# Side-chain edits in a minibinder against a C2H2-type domain-containing protein

The target is a C2H2-type domain-containing protein from the Terrabacteria group.

Target sequence, possibly one domain of the protein: MCEHCRNIQTWRKFDALKDYLACIAYIQQLAEQGEFELMAEESTCSLEKVKTEDGWADEITAHTVRCKHCGQIFTCVINTWRGSGHFKKGKG

Starting binder sequence: NPDEEADAGLSPEQAVERIVRIIRGLIEAGLSKRGIRRQVRRLKRLAAKEDDSSAMARYARLIAKLKKVDPNSPAAVRRFRRDFEEVVAQ

Modelled complex:
């Protein structure tokens, strides 16, 4: 695992909505820093569209993040019906 | 709605089997925008029953790709069929 990936914060399980929102903000920060990319083709929607004024955009969303240096994939997923989700290493 | 009532009682494993059956049926009938639109809400609800987060993400991405398929593009249809088969093989 490359040094950029070693320090990535993960969420084994979101305990509350605030954890997911913190994760989304963190993923945006990772992409802005330039070492990771958000893979639009392997994500269900753009990050800014996960929640609307009318509620969640979808029952499930997934966002795929890739390290630009080593190619390691991380996936953020949320299931709004079950209130479950995570951000961790792997495709999903 | 009879489809929603039939789906409501499914286990996570049964929901995945139903997703696969629905998508395969759409492919075999010939993908169309109308056929896809008719099934997308149902497919998303079935995927939401999955509590294995890895499987849930794979099917969510597949359904999002299905929504975007241009049925009039043979290349897009072939690509979606490949993506579907890859997900099913996992």
């Amino acid at each position: 695992m490359c040094e950029h990936c070693r320090n990535i914060q993960t969420w084994r399980k979101f305990d509350a909505l605030k954890d997911y929102l913190a994760c989304i903000a963190y993923i945006q920060q990772l992409a802005e820093q330039g070492e990771f990319e958000l893979m639009a083709e392997e994500s269900t929607c753009s990050l800014e569209k996960v929640k609307t004024e009318d509620g969640w955009a979808d029952e499930i969303t997934a966002h795929t993040v890739r390290c630009k240096h080593c190619g390691q994939i991380f996936t953020c997923v949320i299931n709004t019906w079950r209130g479950s989700g995570h951000f961790k290493k792997g495709k999903g | 709605n009879p489809d929603e009532e039939a789906d409501a009682g499914l286990s996570p494993e049964q929901a995945v089997e139903r997703i696969v059956r629905i998508i395969r049926g759409l492919i075999e009938a010939g993908l169309s925008k109308r056929g896809i639109r008719r099934q997308v809400r149902r497919l998303k609800r079935l995927a939401a029953k999955e509590d294995d987060s890895s499987a849930m993400a794979r099917y969510a991405r597949l359904i999002a790709k299905l929504k975007k398929v241009d049925p009039n593009s043979p290349a897009a249809v072939r690509r979606f069929r490949r993506d579907f088969e890859e997900v099913v093989a996992q």

All structures here are computed rather than measured, so every effect on binding is a prediction too.

## Round 1

Two edits fall in binder helix 4: Ala60 to Leu and Arg61 to Ile. Ala60 rests against target Ile60, while Arg61 forms a salt bridge with target Glu42 and a hydrogen bond to the backbone of target Lys91.

The variant shows better predicted binding and becomes the incumbent, the design on which further edits are made. Leu60 keeps the contact with target Ile60, and Ile61 lies against target Glu42 and Ala62. Nonpolar packing may outweigh the loss of arginine's polar bonds, though neither edit can be credited alone.

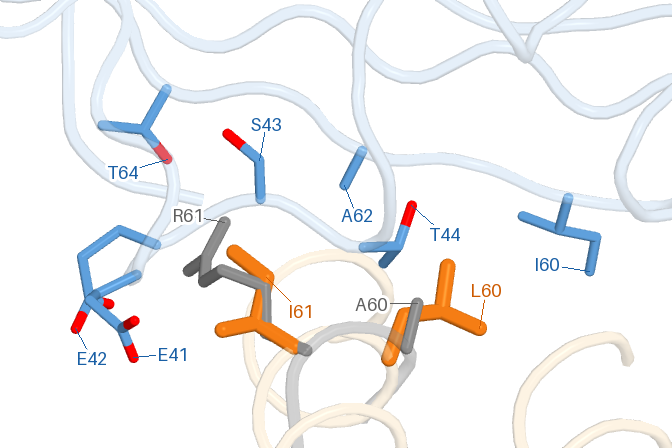
Arg61 to Ile and Ala60 to Leu near target Glu42, Ile60 and Ala62, with old side chains gray, new ones orange and target residues blue. Each close-up shows one of several predicted models, with close polar atoms joined by dashes; a bond that most other predictions lack is treated as absent in the text.

## Round 2

The edit is Lys44 to Gly in binder helix 3, where the lysine forms a salt bridge with target Asp58.

The binder with Gly44 is predicted to underperform the incumbent by a wide margin, and it cannot be placed reliably on the target. Glycine removes the charge pair and tends to destabilize helices, so either effect could be responsible.

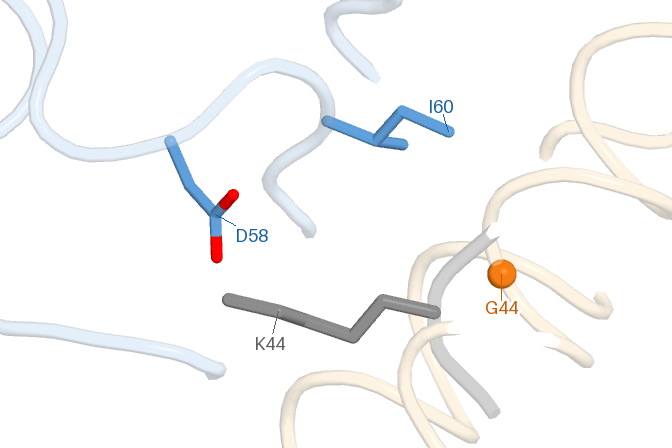
Lys44 to Gly beside target Asp58 and Ile60.

## Round 3

Ala48 to Asp changes a helix 3 residue that touches target Ile60 and Trp81.

Asp48 versus the incumbent in predicted binding is roughly a tie, and alanine stays. The binder shifts, and Asp48 forms a salt bridge with target Arg82. Binder Lys67 also pairs with target Asp58, but packing against target Glu42 and Thr44 is lost. The gains and losses plausibly cancel.

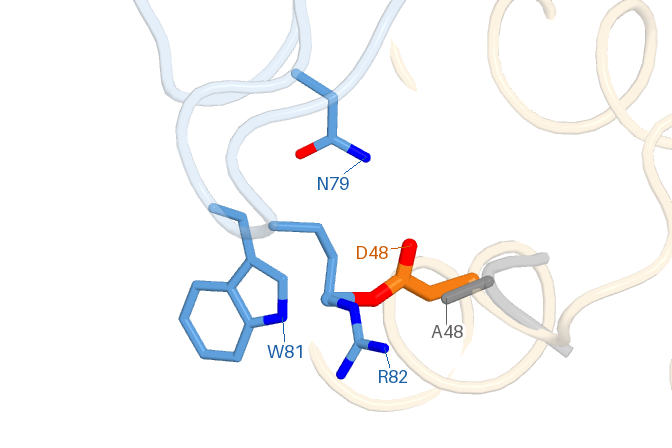
Ala48 to Asp with target Asn79, Trp81 and Arg82.

## Round 4

Helix 4 takes three edits: Ser54 to Tyr, Leu60 to Ile and Ile61 to Asn. Ser54 hydrogen-bonds to the backbone of target Gly92, Leu60 touches target Ile60, and Ile61 meets target Glu42 and Ala62.

The variant shows far poorer predicted binding and is set aside. No dependable pose emerges. Tyrosine may be too large for the serine's place, and asparagine too polar for the isoleucine's, but the effects cannot be separated.

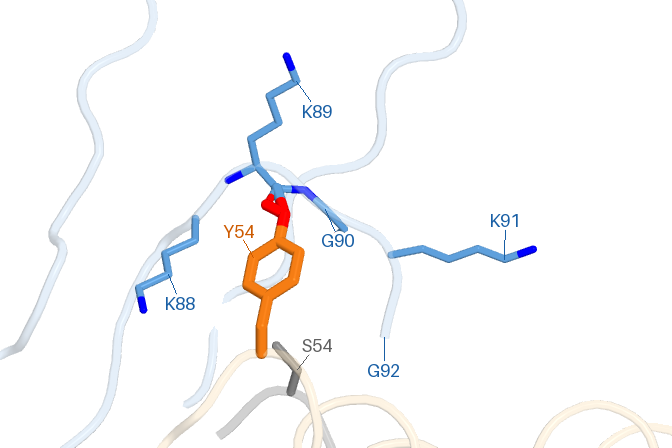
Ser54 to Tyr alongside target Lys88 through Gly92.

## Round 5

Ala48 to Phe puts an aromatic ring on the binder where a methyl group meets target Ile60 and Trp81.

The binder with Phe48 falls far short of the incumbent in predicted binding, and its placement is uncertain. Hydrophobic neighbors do not guarantee free space, and the ring probably needs more room than this site offers.

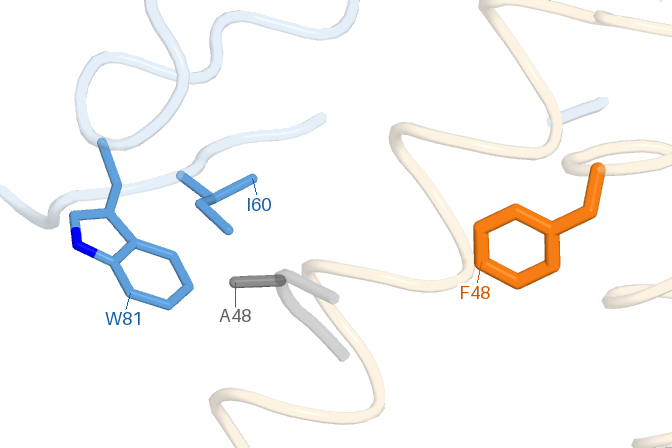
Ala48 to Phe next to target Ile60 and Trp81.

## Round 6

Arg58 to Gln removes a charge from a helix 4 residue that only grazes target Lys91 and Gly92.

Gln58 against the incumbent comes out about even in modeled binding, so arginine remains. Glutamine rests on target Lys91, and a few polar bonds appear elsewhere without a clear benefit. The positive charge at binder position 58 seems dispensable.

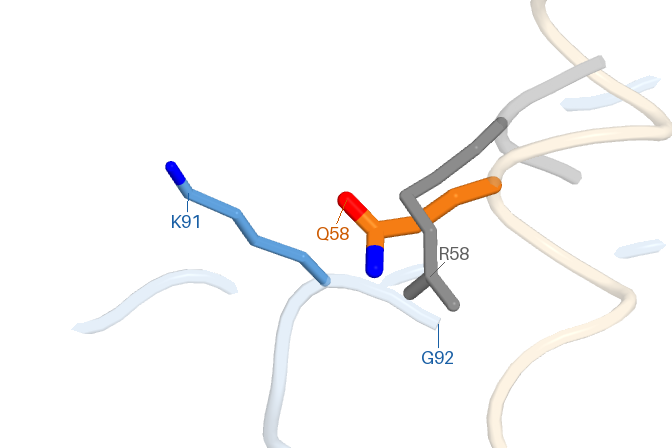
Arg58 to Gln near target Lys91 and Gly92.

## Round 7

This round combines Ser54 to Glu, Ile61 to Met and Ala64 to Lys along helix 4. Ser54 bonds to target Gly92, Ile61 sits against target Glu42 and Ala62, and Ala64 touches target Thr44.

The variant shows much weaker computed binding and is dropped. With no trustworthy pose, its contacts are unknown. All three edits bring in long, flexible side chains, which may crowd a helix face that lies close to the target.

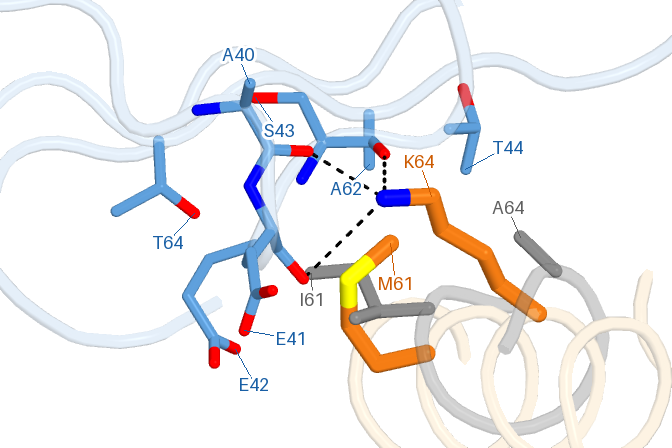
Ile61 to Met and Ala64 to Lys with target Glu42, Thr44 and Ala62.

## Round 8

Glu50 to Ile alters the binder loop between helices 3 and 4, where the glutamate has no lasting contact with the target.

The binder with Ile50 is predicted to outbind the incumbent by a large margin and takes its place. The pose shifts, and the backbones of binder Ile50 and Ala48 both hydrogen-bond to target Arg82. Since these bonds use the main chain, the side chain's role is probably indirect: branched isoleucine may favor a loop shape that presents the backbone well.

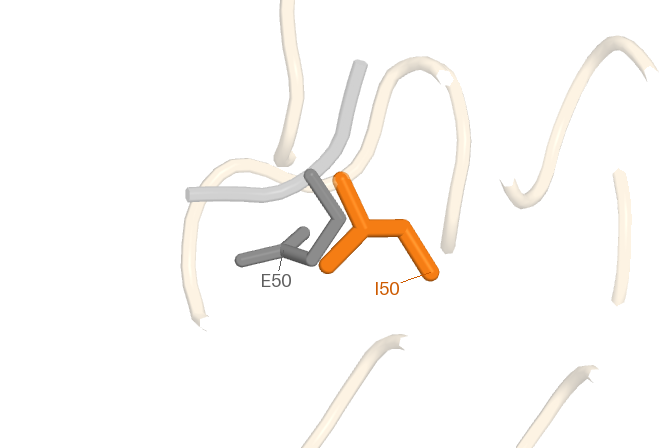
Glu50 to Ile, with no target residue near enough to be drawn.

## Round 9

The edits are Met56 to Arg, Arg58 to Met and Leu60 to Arg, all in helix 4. Met56 and Leu60 both lean on target Ile60, while Arg58 now touches target Lys91 and bonds to its backbone.

These edits versus the incumbent give a large predicted advantage to the incumbent. The variant finds no convincing pose. A likely cause is the placement of two charged arginines around hydrophobic target Ile60, although no edit is tested alone.

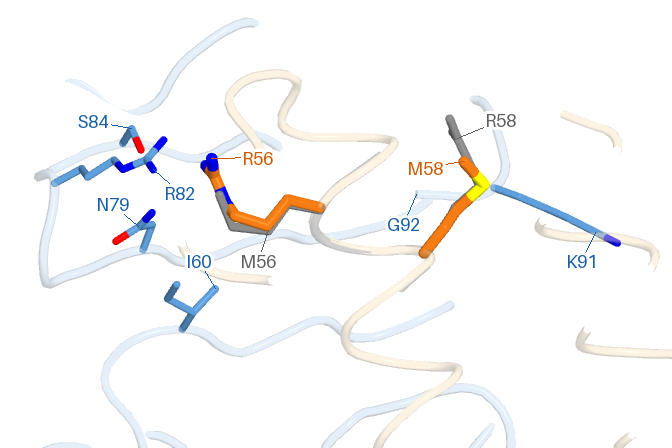
Arg58 to Met and Met56 to Arg near target Ile60, Asn79 and Lys91.

## Round 10

Met56 to Gly and Arg58 to Glu come with Gln90 to Asn at the binder's C-terminus. Met56 contacts target Ile60, Arg58 contacts target Lys91, and Gln90 has no regular partner.

The variant shows far poorer modeled binding and is not kept. In a shifted pose, Glu58 still touches target Lys91 but lacks the backbone bond, and neither Gly56 nor Asn90 holds a contact. Because position 58 tolerates glutamine in round 6, the loss of methionine's packing is a reasonable suspect, though the charge reversal may also matter.

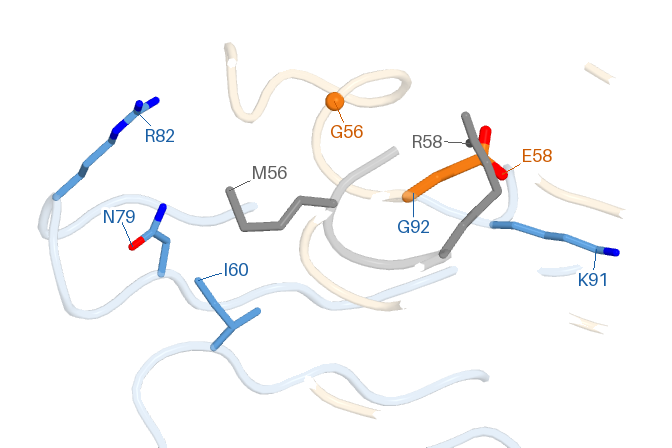
Arg58 to Glu and Met56 to Gly with target Ile60, Asn79 and Lys91.

## Round 11

The binder receives Ile50 to Thr, Ser54 to His and Ile61 to Arg. The Ile50 backbone bonds to target Arg82, Ser54 bonds to target Gly92, and Ile61 contacts target Glu42 and Ala62.

The binder with these edits is expected to underperform the incumbent severely, and its pose is unresolved. Restoring Arg61 undoes part of round 1, but that residue fits the starting interface, so changes at the other two sites may well contribute.

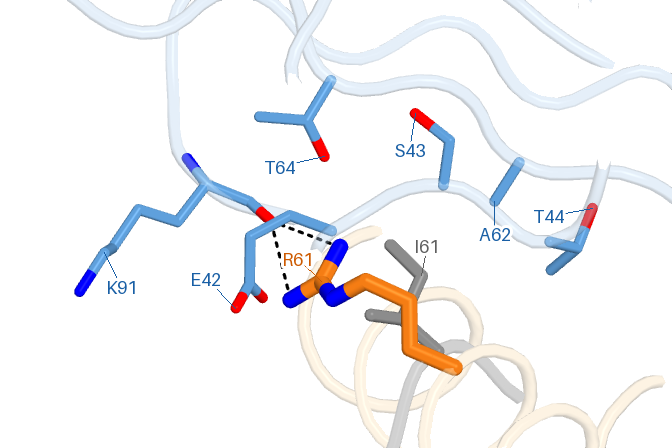
Ile61 to Arg among target Glu42, Ala62 and Lys91.

## Round 12

Ala48 to Asp is now joined by Ser54 to His and Ala64 to His. The Ala48 backbone bonds to target Arg82, Ser54 bonds to target Gly92, and Ala64 lightly brushes target Ser43 and Thr44.

For this trio versus the incumbent, predicted binding strongly favors the incumbent. The binder moves, with Asp48 bonding to target Asn79 and Arg82, His54 to target Glu42 and Lys91, and His64 to target Asp58. Meanwhile, binder Ile50 loses target Arg82, Met56 leaves target Ile60, and Ala57 leaves target Gly92. The new polar bonds apparently cannot make up for the fit they displace.

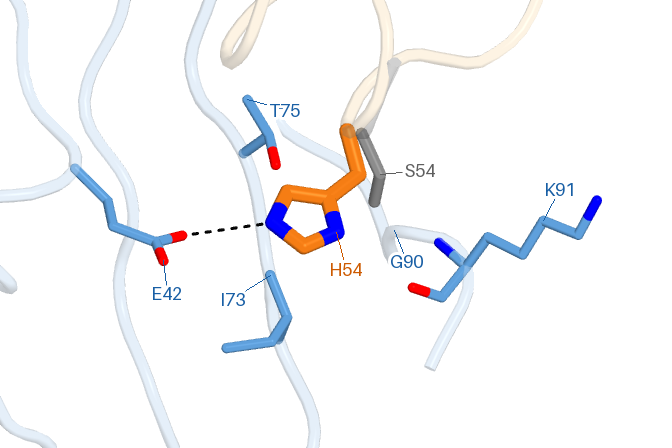
Ser54 to His near target Glu42, Ile73, Gly90 and Lys91.

## Round 13

Ala48 to Arg is paired with Ile61 to Asn. Ala48 offers its backbone to target Arg82, and Ile61 lies against target Glu42 and Ala62.

The variant shows much poorer predicted binding and is discarded. No reliable pose is available to explain why. Arg48 could crowd its site or repel target Arg82, and Asn61, also present in round 4, would give up nonpolar packing.

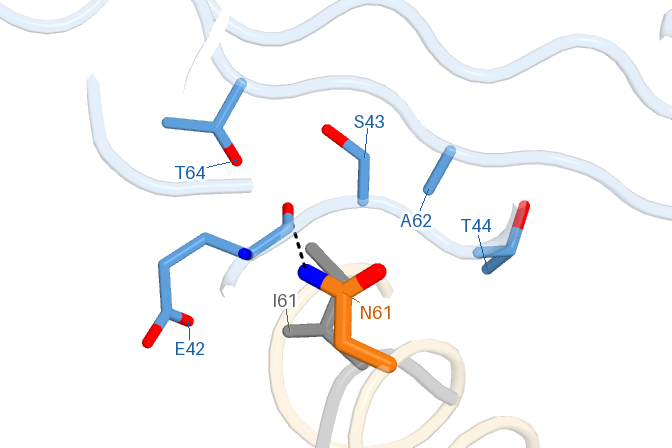
Ile61 to Asn beside target Glu42, Thr44 and Ala62.

## Round 14

The edits are Asp51 to Tyr, Ser54 to His and Ile61 to Leu. Asp51, in the binder loop, only skims target Arg82. Ser54 bonds to target Gly92, and Ile61 touches target Glu42 and Ala62.

The binder with these edits trails the incumbent badly in computed binding and has no settled pose. Leucine is a conservative replacement, whereas every variant that enlarges Ser54 has fared poorly. That suggests a need for a small residue there, though Ser54 is never edited alone.

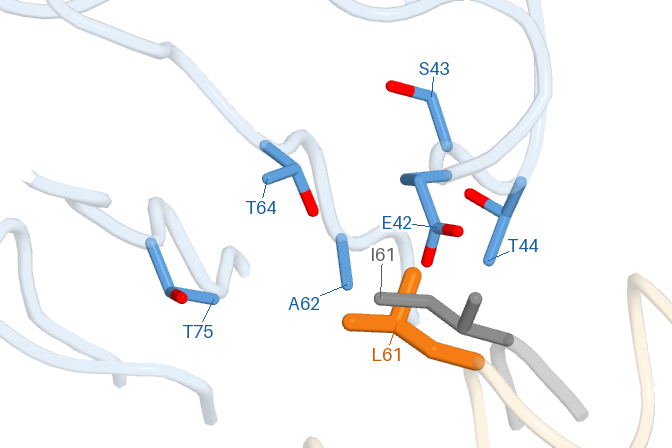
Ile61 to Leu with target Glu42, Ala62 and Thr75.

## Round 15

Lys68 to Arg changes a helix 4 residue that has no consistent contact with the target.

Arg68 versus the incumbent gives the predicted advantage to the variant, which is carried forward. The arginine forms a salt bridge with target Glu41 and hydrogen bonds to the backbones of target Glu41 and Ser43. The charge is unchanged, so the gain likely comes from the guanidinium group's reach and its ability to donate several hydrogen bonds in one plane.

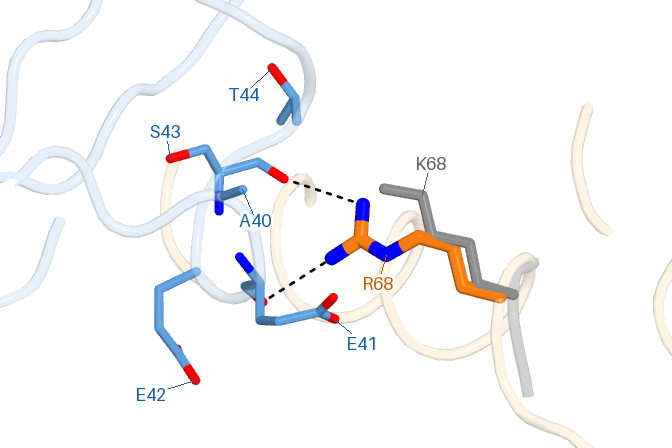
Lys68 to Arg alongside target Ala40 through Thr44.

## Round 16

Gln14 to Glu in helix 2 accompanies Ser53 to Leu and Leu60 to Ala in helix 4. Gln14 has no stable target contact, Ser53 just reaches target Val77 and His86, and Leu60 rests on target Ile60.

The variant shows better predicted binding and becomes the incumbent. Leu53 lies across target Ser84, Gly85 and His86, Ala60 still touches target Ile60, and Glu14 remains without a target partner. Binder Met56 gains contact with target Asn79, while binder Arg58, Ile61 and Lys65 lose some packing. Leucine's coverage of the target strand is a plausible source of the gain, but it is not isolated.

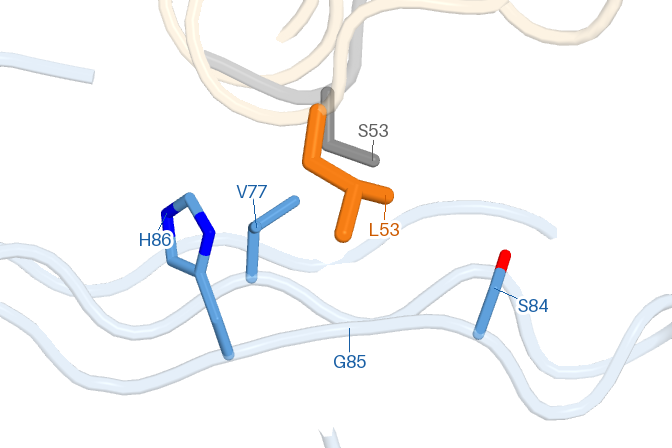
Ser53 to Leu near target Val77, Ser84, Gly85 and His86.

## Round 17

Ala48 to Val enlarges a binder residue that now touches target Glu59 and Ile60 and bonds through its backbone to target Arg82.

The binder with Val48 roughly matches the incumbent in predicted binding, and alanine is retained. Valine keeps both packing partners and adds target Trp81, but the backbone bond disappears. A modest increase in size seems to be tolerated without net benefit.

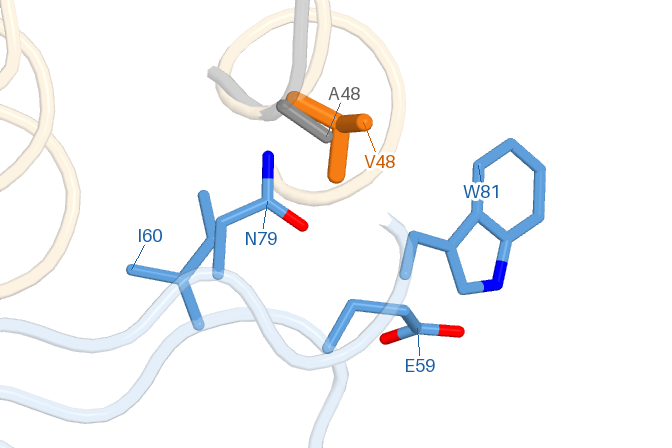
Ala48 to Val with target Glu59, Ile60, Asn79 and Trp81.

## The resulting design

The best design overall is the round 16 variant: NPDEEADAGLSPEEAVERIVRIIRGLIEAGLSKRGIRRQVRRLKRLAAKIDDLSAMARYAILIAKLKRVDPNSPAAVRRFRRDFEEVVAQ

Its predicted binding is far better than that of the start, and its interface is modeled with confidence. It carries Gln14 to Glu, Glu50 to Ile, Ser53 to Leu, Arg61 to Ile and Lys68 to Arg, with position 60 back at alanine.

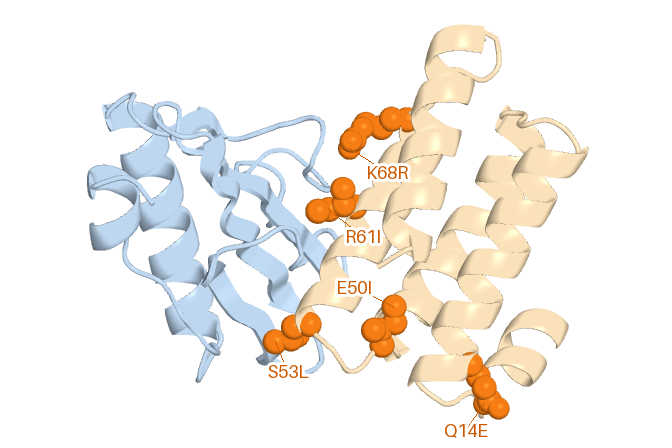
The whole final complex, with the target pale blue, the binder pale orange and side chains that differ from the start as orange spheres.

## What this target wants from a binder

The predictions favor a largely nonpolar face on binder helix 4, laid against the target's strands. Leu53 covers target Ser84 through His86, Met56 meets target Ile60 and Asn79, and Ile61 meets target Glu42 and Ala62. Small residues complete the face: Ser54 bonds to target Gly92, and alanines occupy positions 57, 60 and 64, with leucine also accommodated at 60. Most of these preferences are inferred from combined edits.

Around that face, the models favor positive side chains opposite the target's acidic loops: binder Lys44 with target Asp58, Lys65 with target Glu42, and Arg68 with target Glu41. They also favor isoleucine at binder position 50 and a compact residue at 48, with backbones available to target Arg82. Single edits directly support Lys44, Ile50 and Arg68, while position 58 accepts arginine or glutamine.

The predictions argue against glycine at binder position 44 and a large ring at 48. Less certainly, they disfavor enlarging Ser54 or Ala64, replacing Ile61, stripping away Met56, or putting arginines at 56 and 60. Extra polar bonds bring no expected gain when they displace the existing fit.